# Reading an antibody interface with RecX

Target, the regulatory protein RecX from Gammaproteobacteria: MRELAAAGWQSDERFAGAFAASKTERGYGPLRIIAELKECGIDAETIAVSIRTGDPCWEERMLQARVRHFGTRVPADRKERARQARYLVNRGFIPERVRRALDTDD

Starting antibody Fv: VH: EVQLVESGGGLVQPGGSLRLSCAASGFNIRRYLIHWVRQAPGKGLEWVASILPVSNIISYADSVKGRFTISADTSKNTAYLQMNSLRAEDTAVYYCARESNPLARYLRMYWGQGTLVTVSS VL: DIQMTQSPSSLSASVGDRVTITCRASQSISNYFAWYQQKPGKAPKLLIYSVSNLQSGVPSRFSGSRSGTDFTLTISSLQPEDFATYYCQQFGGGGSPRLTFGQGTKVEIK

The site on RecX includes a helical face bearing E60, L63 and V67, a loop from T72 to A76, and the acidic chain end from D103 to D106. The heavy chain reaches all three regions, while the light chain meets the loop. Numbering is sequential along each chain and follows no antibody convention.

All structures and binding effects here are computed; none was measured in a laboratory. Each variant is built on, and compared with, the incumbent, meaning the best design so far.

## The helical face and heavy-chain CDRs

What happens with heavy-chain R31→K and R98→K? R31 touches target L63 and forms a salt bridge with target E60, while R98 pairs with target D106.

Prediction: Binding is reduced, and the starting design remains the incumbent. K98 keeps its salt bridge, but K31 retains only the L63 contact, and heavy-chain R108 loses its bridge to target D105. Lysine may preserve charge without matching arginine's reach, though neither replacement is tested alone.

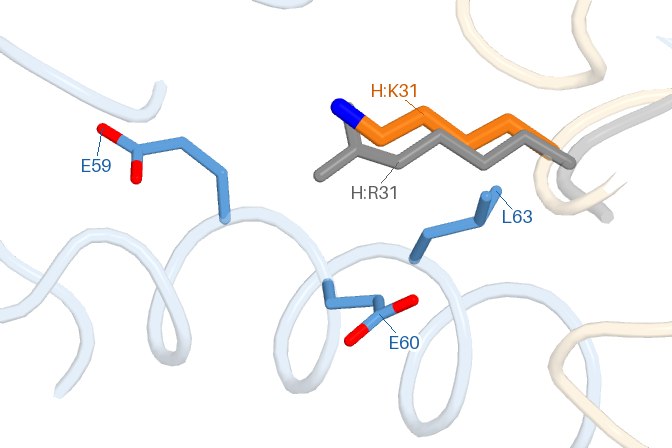
Heavy-chain R31→K beside target E59, E60 and L63, with the old side chain gray, the new one orange and target residues blue. These views use one predicted model apiece and draw its polar contacts as dashes; the text counts only contacts that most of the models share.

How does heavy-chain R31→I fare alongside light-chain F91→L? The arginine meets target E60 and L63, and the phenylalanine rests against target R73.

Prediction: The pair is expected to be very harmful. The antibody cannot be placed reliably, so its new contacts are unknown. Losing a charge partner for E60, an aromatic surface for R73, or both could be responsible.

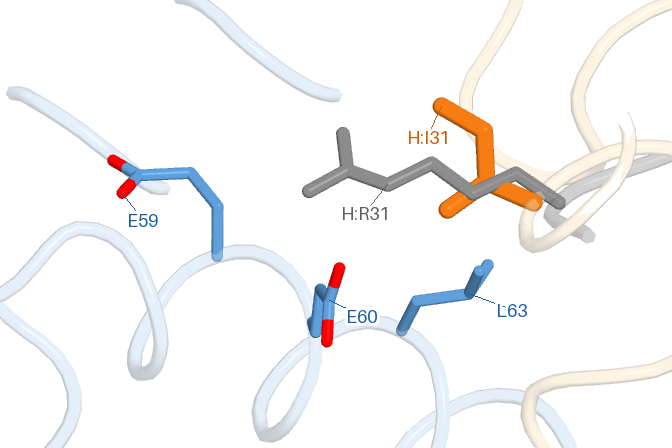
Heavy-chain R31→I with target E59, E60 and L63.

What does heavy-chain L52→Y do, where leucine lies against target V67?

Prediction: Computed binding falls sharply, and no dependable arrangement of the complex emerges. The larger, more rigid tyrosine may fit poorly in a space suited to leucine.

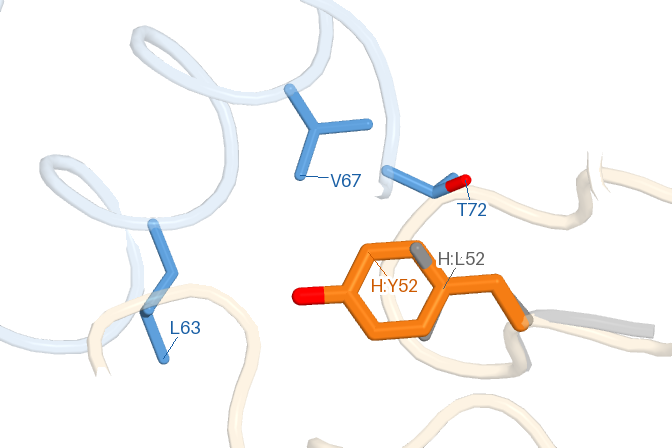
Heavy-chain L52→Y near target L63, V67 and T72.

What follows from heavy-chain V54→L? Valine touches target E60 and Q64, and its backbone hydrogen-bonds to Q64.

Prediction: Modelled binding is reduced. Leucine keeps those contacts and adds target L63, but heavy-chain R30 no longer lies closely against target E60. The longer side chain may disturb its neighbours, offsetting its added contact.

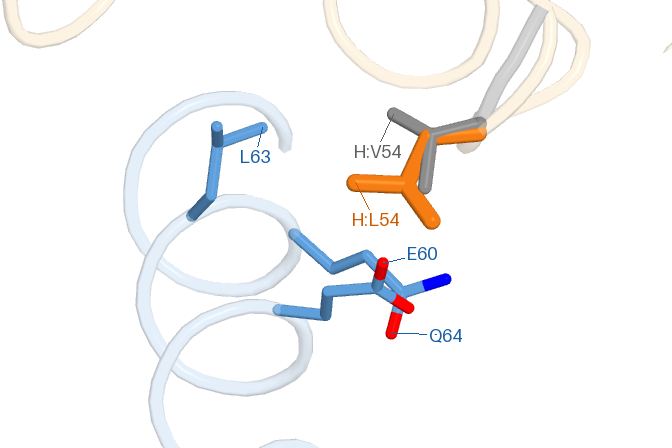
Heavy-chain V54→L among target E60, L63 and Q64.

## CDR-H3 between the helices and the acidic end

How does the interface respond to heavy-chain P102→G? Proline contacts target V67 and makes a backbone hydrogen bond to target R66.

Prediction: The replacement is expected to be harmful. The hydrogen bond survives and heavy-chain L103 gains target M62, but the V67 contact disappears. Glycine removes nonpolar surface and probably loosens a loop that proline restrains.

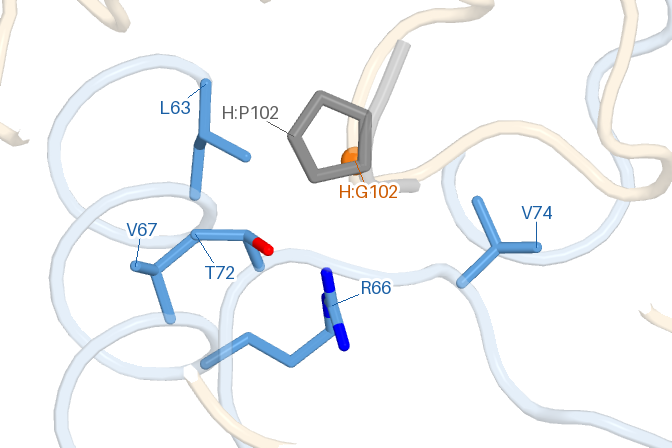
Heavy-chain P102→G with target L63, R66 and V67.

What about heavy-chain P102→L together with L103→K? Proline meets target R66 and V67, while L103 nestles among target L63, R66, A101 and L102.

Prediction: Computed binding is reduced. The antibody shifts, and heavy-chain V54 loses its E60 contact and Q64 hydrogen bond on the target. The new leucine reaches target R66, V74, P75, R81 and L102; the lysine hydrogen-bonds to the target backbone at R100, A101, D103 and D105. These polar bonds may be a poor exchange for nonpolar burial, but the replacements' effects cannot be separated.

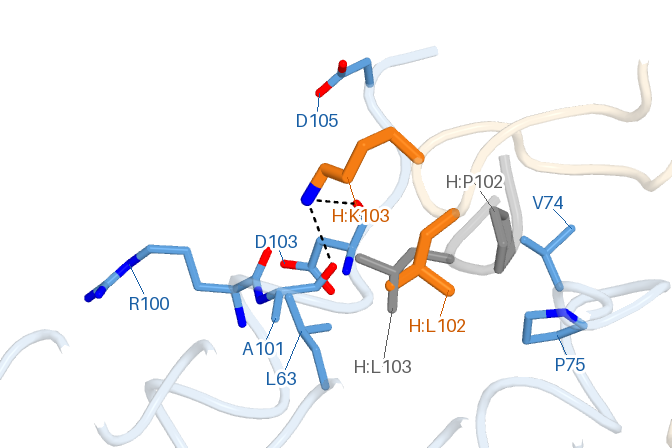
Heavy-chain P102→L and L103→K, with the old binder overlaid on the new pose, near target V74, P75, R100, A101 and D103.

Where do heavy-chain E99→F and N101→W lead? E99 forms a salt bridge with target R73, and N101 only grazes target L63, V74 and D106.

Prediction: Modelled binding is greatly reduced, leaving the antibody's position uncertain. Removing a charge partner and crowding the loop with two aromatic side chains are both plausible causes.

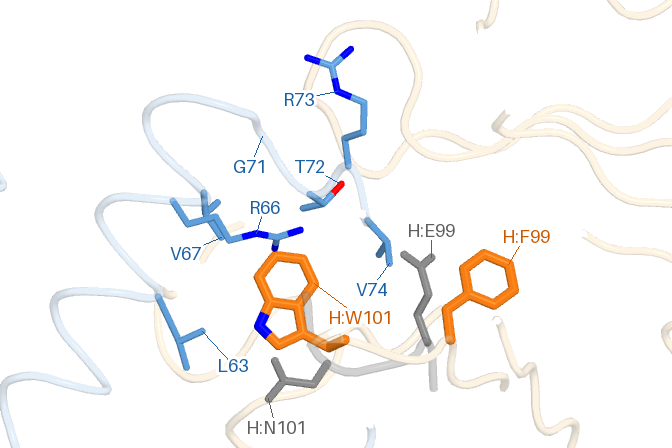
Heavy-chain E99→F and N101→W near target L63, R73 and V74.

What is the effect of heavy-chain A104→V, where alanine sits against target D106?

Prediction: This replacement is expected to be very harmful. The model settles on no reliable complex. Valine adds just two carbons, which suggests that there is little spare room here.

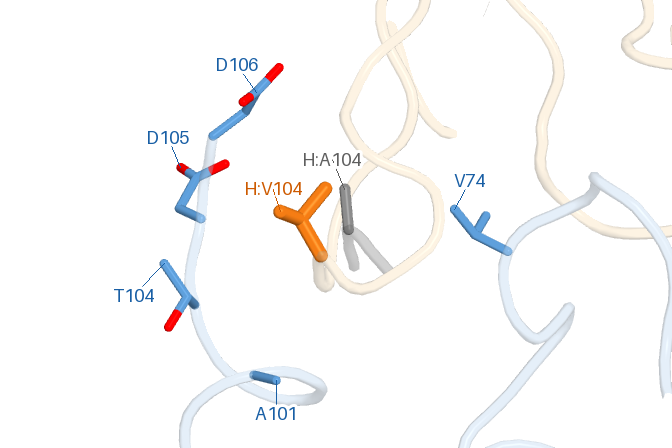
Heavy-chain A104→V beside target T104, D105 and D106.

How do heavy-chain L103→F and light-chain F91→W perform together? The leucine contacts target L63, R66, A101 and L102, and the light-chain phenylalanine meets target R73.

Prediction: Computed binding is improved, and this variant becomes the incumbent. F103 keeps leucine's partners and adds target M62, while W91 only brushes R73. Heavy-chain P102 gains target L63, and heavy-chain R105 loses its salt bridge to target D103. Fuller occupation of a largely nonpolar pocket could explain the gain, but neither replacement can be credited alone.

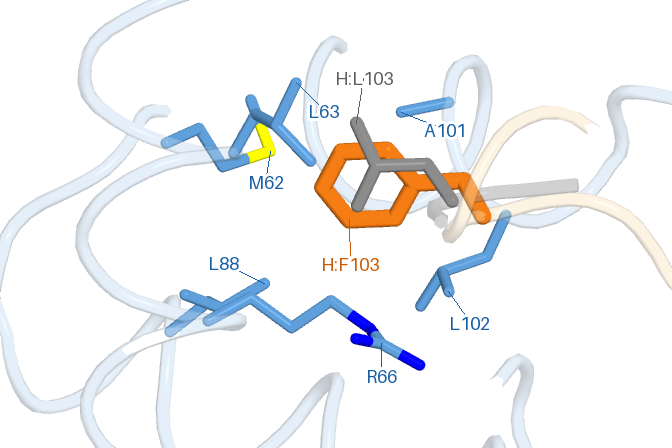
Heavy-chain L103→F among target M62, L63, R66, L88, A101 and L102.

What happens when heavy-chain R98→P replaces the arginine paired with target D106?

Prediction: Modelled binding drops steeply, with no trustworthy placement of the antibody. Proline cannot form the salt bridge and may also distort the backbone at the base of CDR-H3.

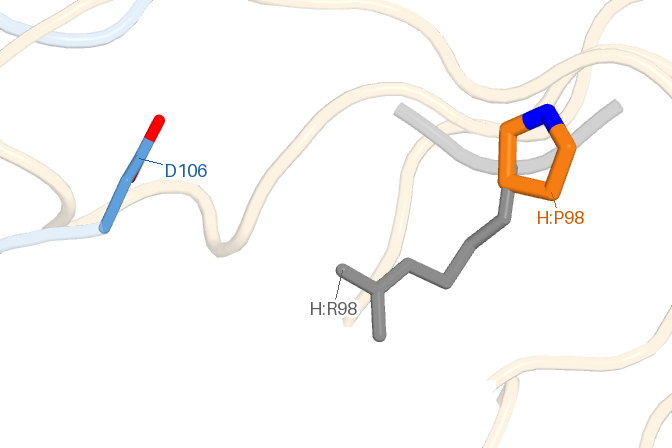
Heavy-chain R98→P with target D106.

How does heavy-chain A104→Y affect the spot where alanine touches target D106?

Prediction: Tyrosine is expected to be very harmful, and its contacts cannot be established. With valine also faring badly, limited space seems the simplest explanation.

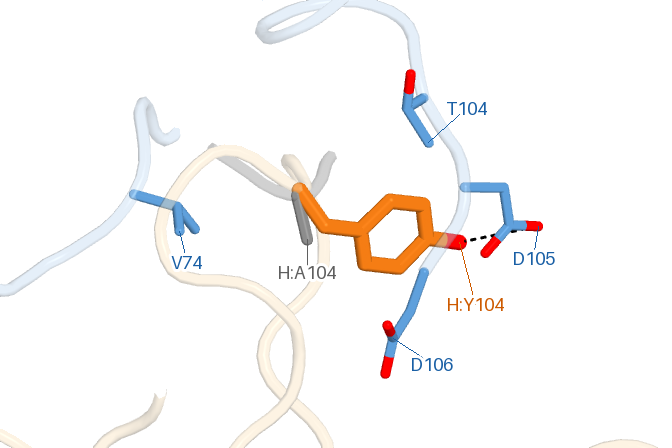
Heavy-chain A104→Y near target V74, T104, D105 and D106.

## The R73 loop and the neighbouring pocket

What comes of light-chain S30→D, at a serine with no consistent target contact?

Prediction: Computed binding is improved, so D30 joins the incumbent. Aspartate forms a salt bridge with target R73, and light-chain W91 gains a backbone hydrogen bond to the same arginine. A negative charge appears to turn this peripheral position into a useful partner for the loop.

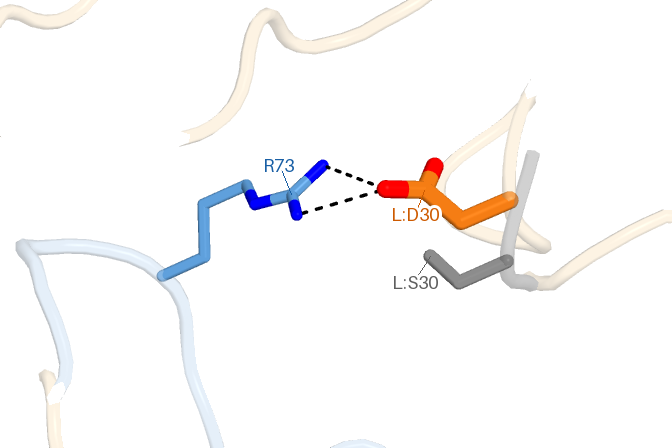
Light-chain S30→D beside target R73.

What does heavy-chain F103→M change? In the incumbent, phenylalanine touches target M62, L63, R66, L88, A101 and L102.

Prediction: The replacement is expected to be helpful and is carried forward. Methionine keeps all those partners except L88. Heavy-chain P102 gains contact with target V67, heavy-chain Y110 meets target D106, and heavy-chain R108 hydrogen-bonds to the backbone of target D105. A flexible nonpolar side chain may fill the pocket while letting the surrounding loop settle.

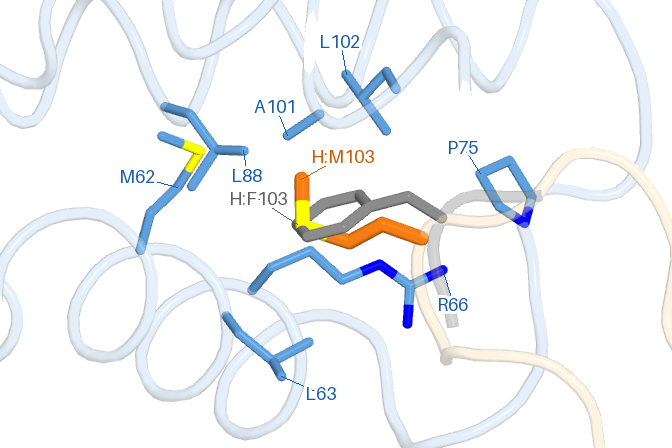
Heavy-chain F103→M among target M62, L63, R66, L88, A101 and L102.

## Contacts around V67, T72 and D106

How does heavy-chain L52→Y fare with heavy-chain N101→S? Leucine contacts target V67, while asparagine lightly touches target L63, V74 and D106.

Prediction: Modelled binding is greatly reduced. Tyrosine still meets V67, and serine skims V74 and D106. Light-chain N31 gains a hydrogen bond to the backbone of target A76, but light-chain D30 loses its salt bridge, and heavy-chain R108 and Y110 lose their newly gained contacts. Tyrosine's earlier result on its own makes it a likely contributor, without clearing serine.

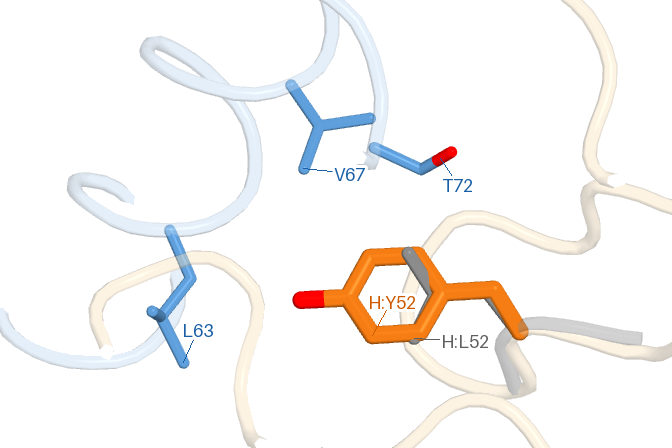
Heavy-chain L52→Y with target L63, V67 and T72.

What results from heavy-chain L33→M, where leucine rests on target T72?

Prediction: Computed binding is reduced. Methionine keeps that contact, heavy-chain I57 also meets T72, and light-chain G92 gains a backbone hydrogen bond to target R73. However, heavy-chain R31 loses close contact with target E60 and L63, as does heavy-chain P102 with L63. Gains at the loop may come at the helix's expense.

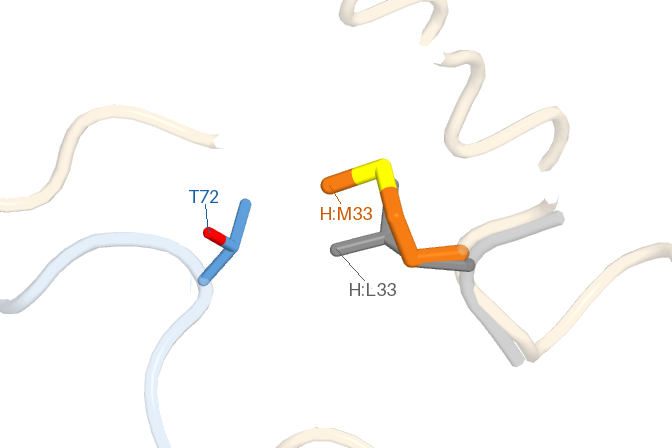
Heavy-chain L33→M beside target T72.

What do heavy-chain R98→L and light-chain G93→H do together? Arginine pairs with target D106, and glycine makes only glancing contact with target R73.

Prediction: The combination is expected to be very harmful, and the incumbent stands. Neither new residue holds a consistent target contact. Heavy-chain Y32 gains contact with D106 and light-chain W91 with R73, but heavy-chain V54, L107 and R108 lose interactions with target Q64, R73 and D105, respectively. The missing salt bridge is a plausible cause, as with proline, although histidine may contribute.

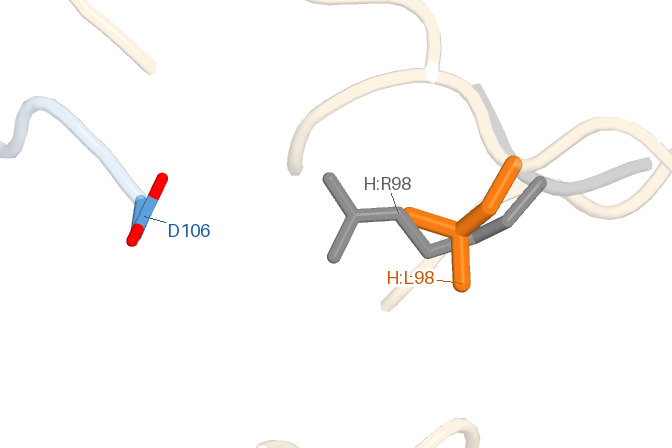
Heavy-chain R98→L with target D106.

## The whole interface

The best design overall carries heavy-chain L103→M, reached through phenylalanine, and light-chain S30→D and F91→W. Its predicted binding is greatly improved over the start, and its interface is modelled with confidence.

Its sequence: VH: EVQLVESGGGLVQPGGSLRLSCAASGFNIRRYLIHWVRQAPGKGLEWVASILPVSNIISYADSVKGRFTISADTSKNTAYLQMNSLRAEDTAVYYCARESNPMARYLRMYWGQGTLVTVSS VL: DIQMTQSPSSLSASVGDRVTITCRASQSIDNYFAWYQQKPGKAPKLLIYSVSNLQSGVPSRFSGSRSGTDFTLTISSLQPEDFATYYCQQWGGGGSPRLTFGQGTKVEIK

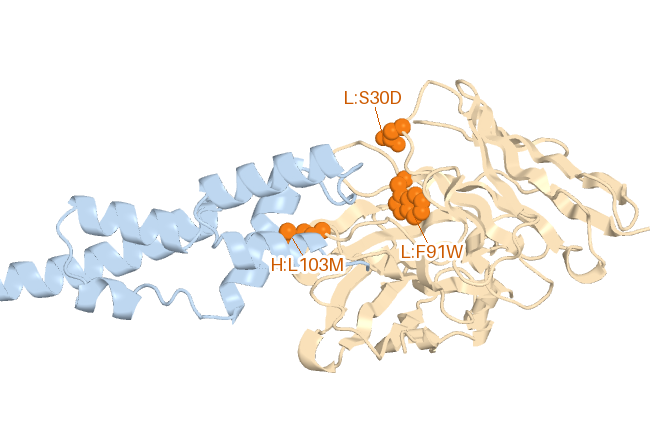
The whole final complex, with the target pale blue, the binder pale orange and side chains that differ from the start as orange spheres.

The predictions favor a nonpolar side chain at heavy-chain 103, in the pocket formed by target M62, L63, R66, A101 and L102, with methionine preferred to phenylalanine. They also favor complementary charges: light-chain D30 facing target R73, heavy-chain R30 and R31 facing target E60, and heavy-chain R98 facing target D106. Evidence is most direct for D30; heavy-chain R30 is never varied, and heavy-chain R31 and E99 change only in pairs. The separate value of light-chain W91 is likewise unknown.

Around these contacts, the predictions favor a close fit from modest heavy-chain side chains: leucine at 33 and 52, valine at 54, proline at 102 and alanine at 104. They argue against removing charge partners, putting glycine at heavy-chain 102, and especially adding bulk at heavy-chain 52 or 104.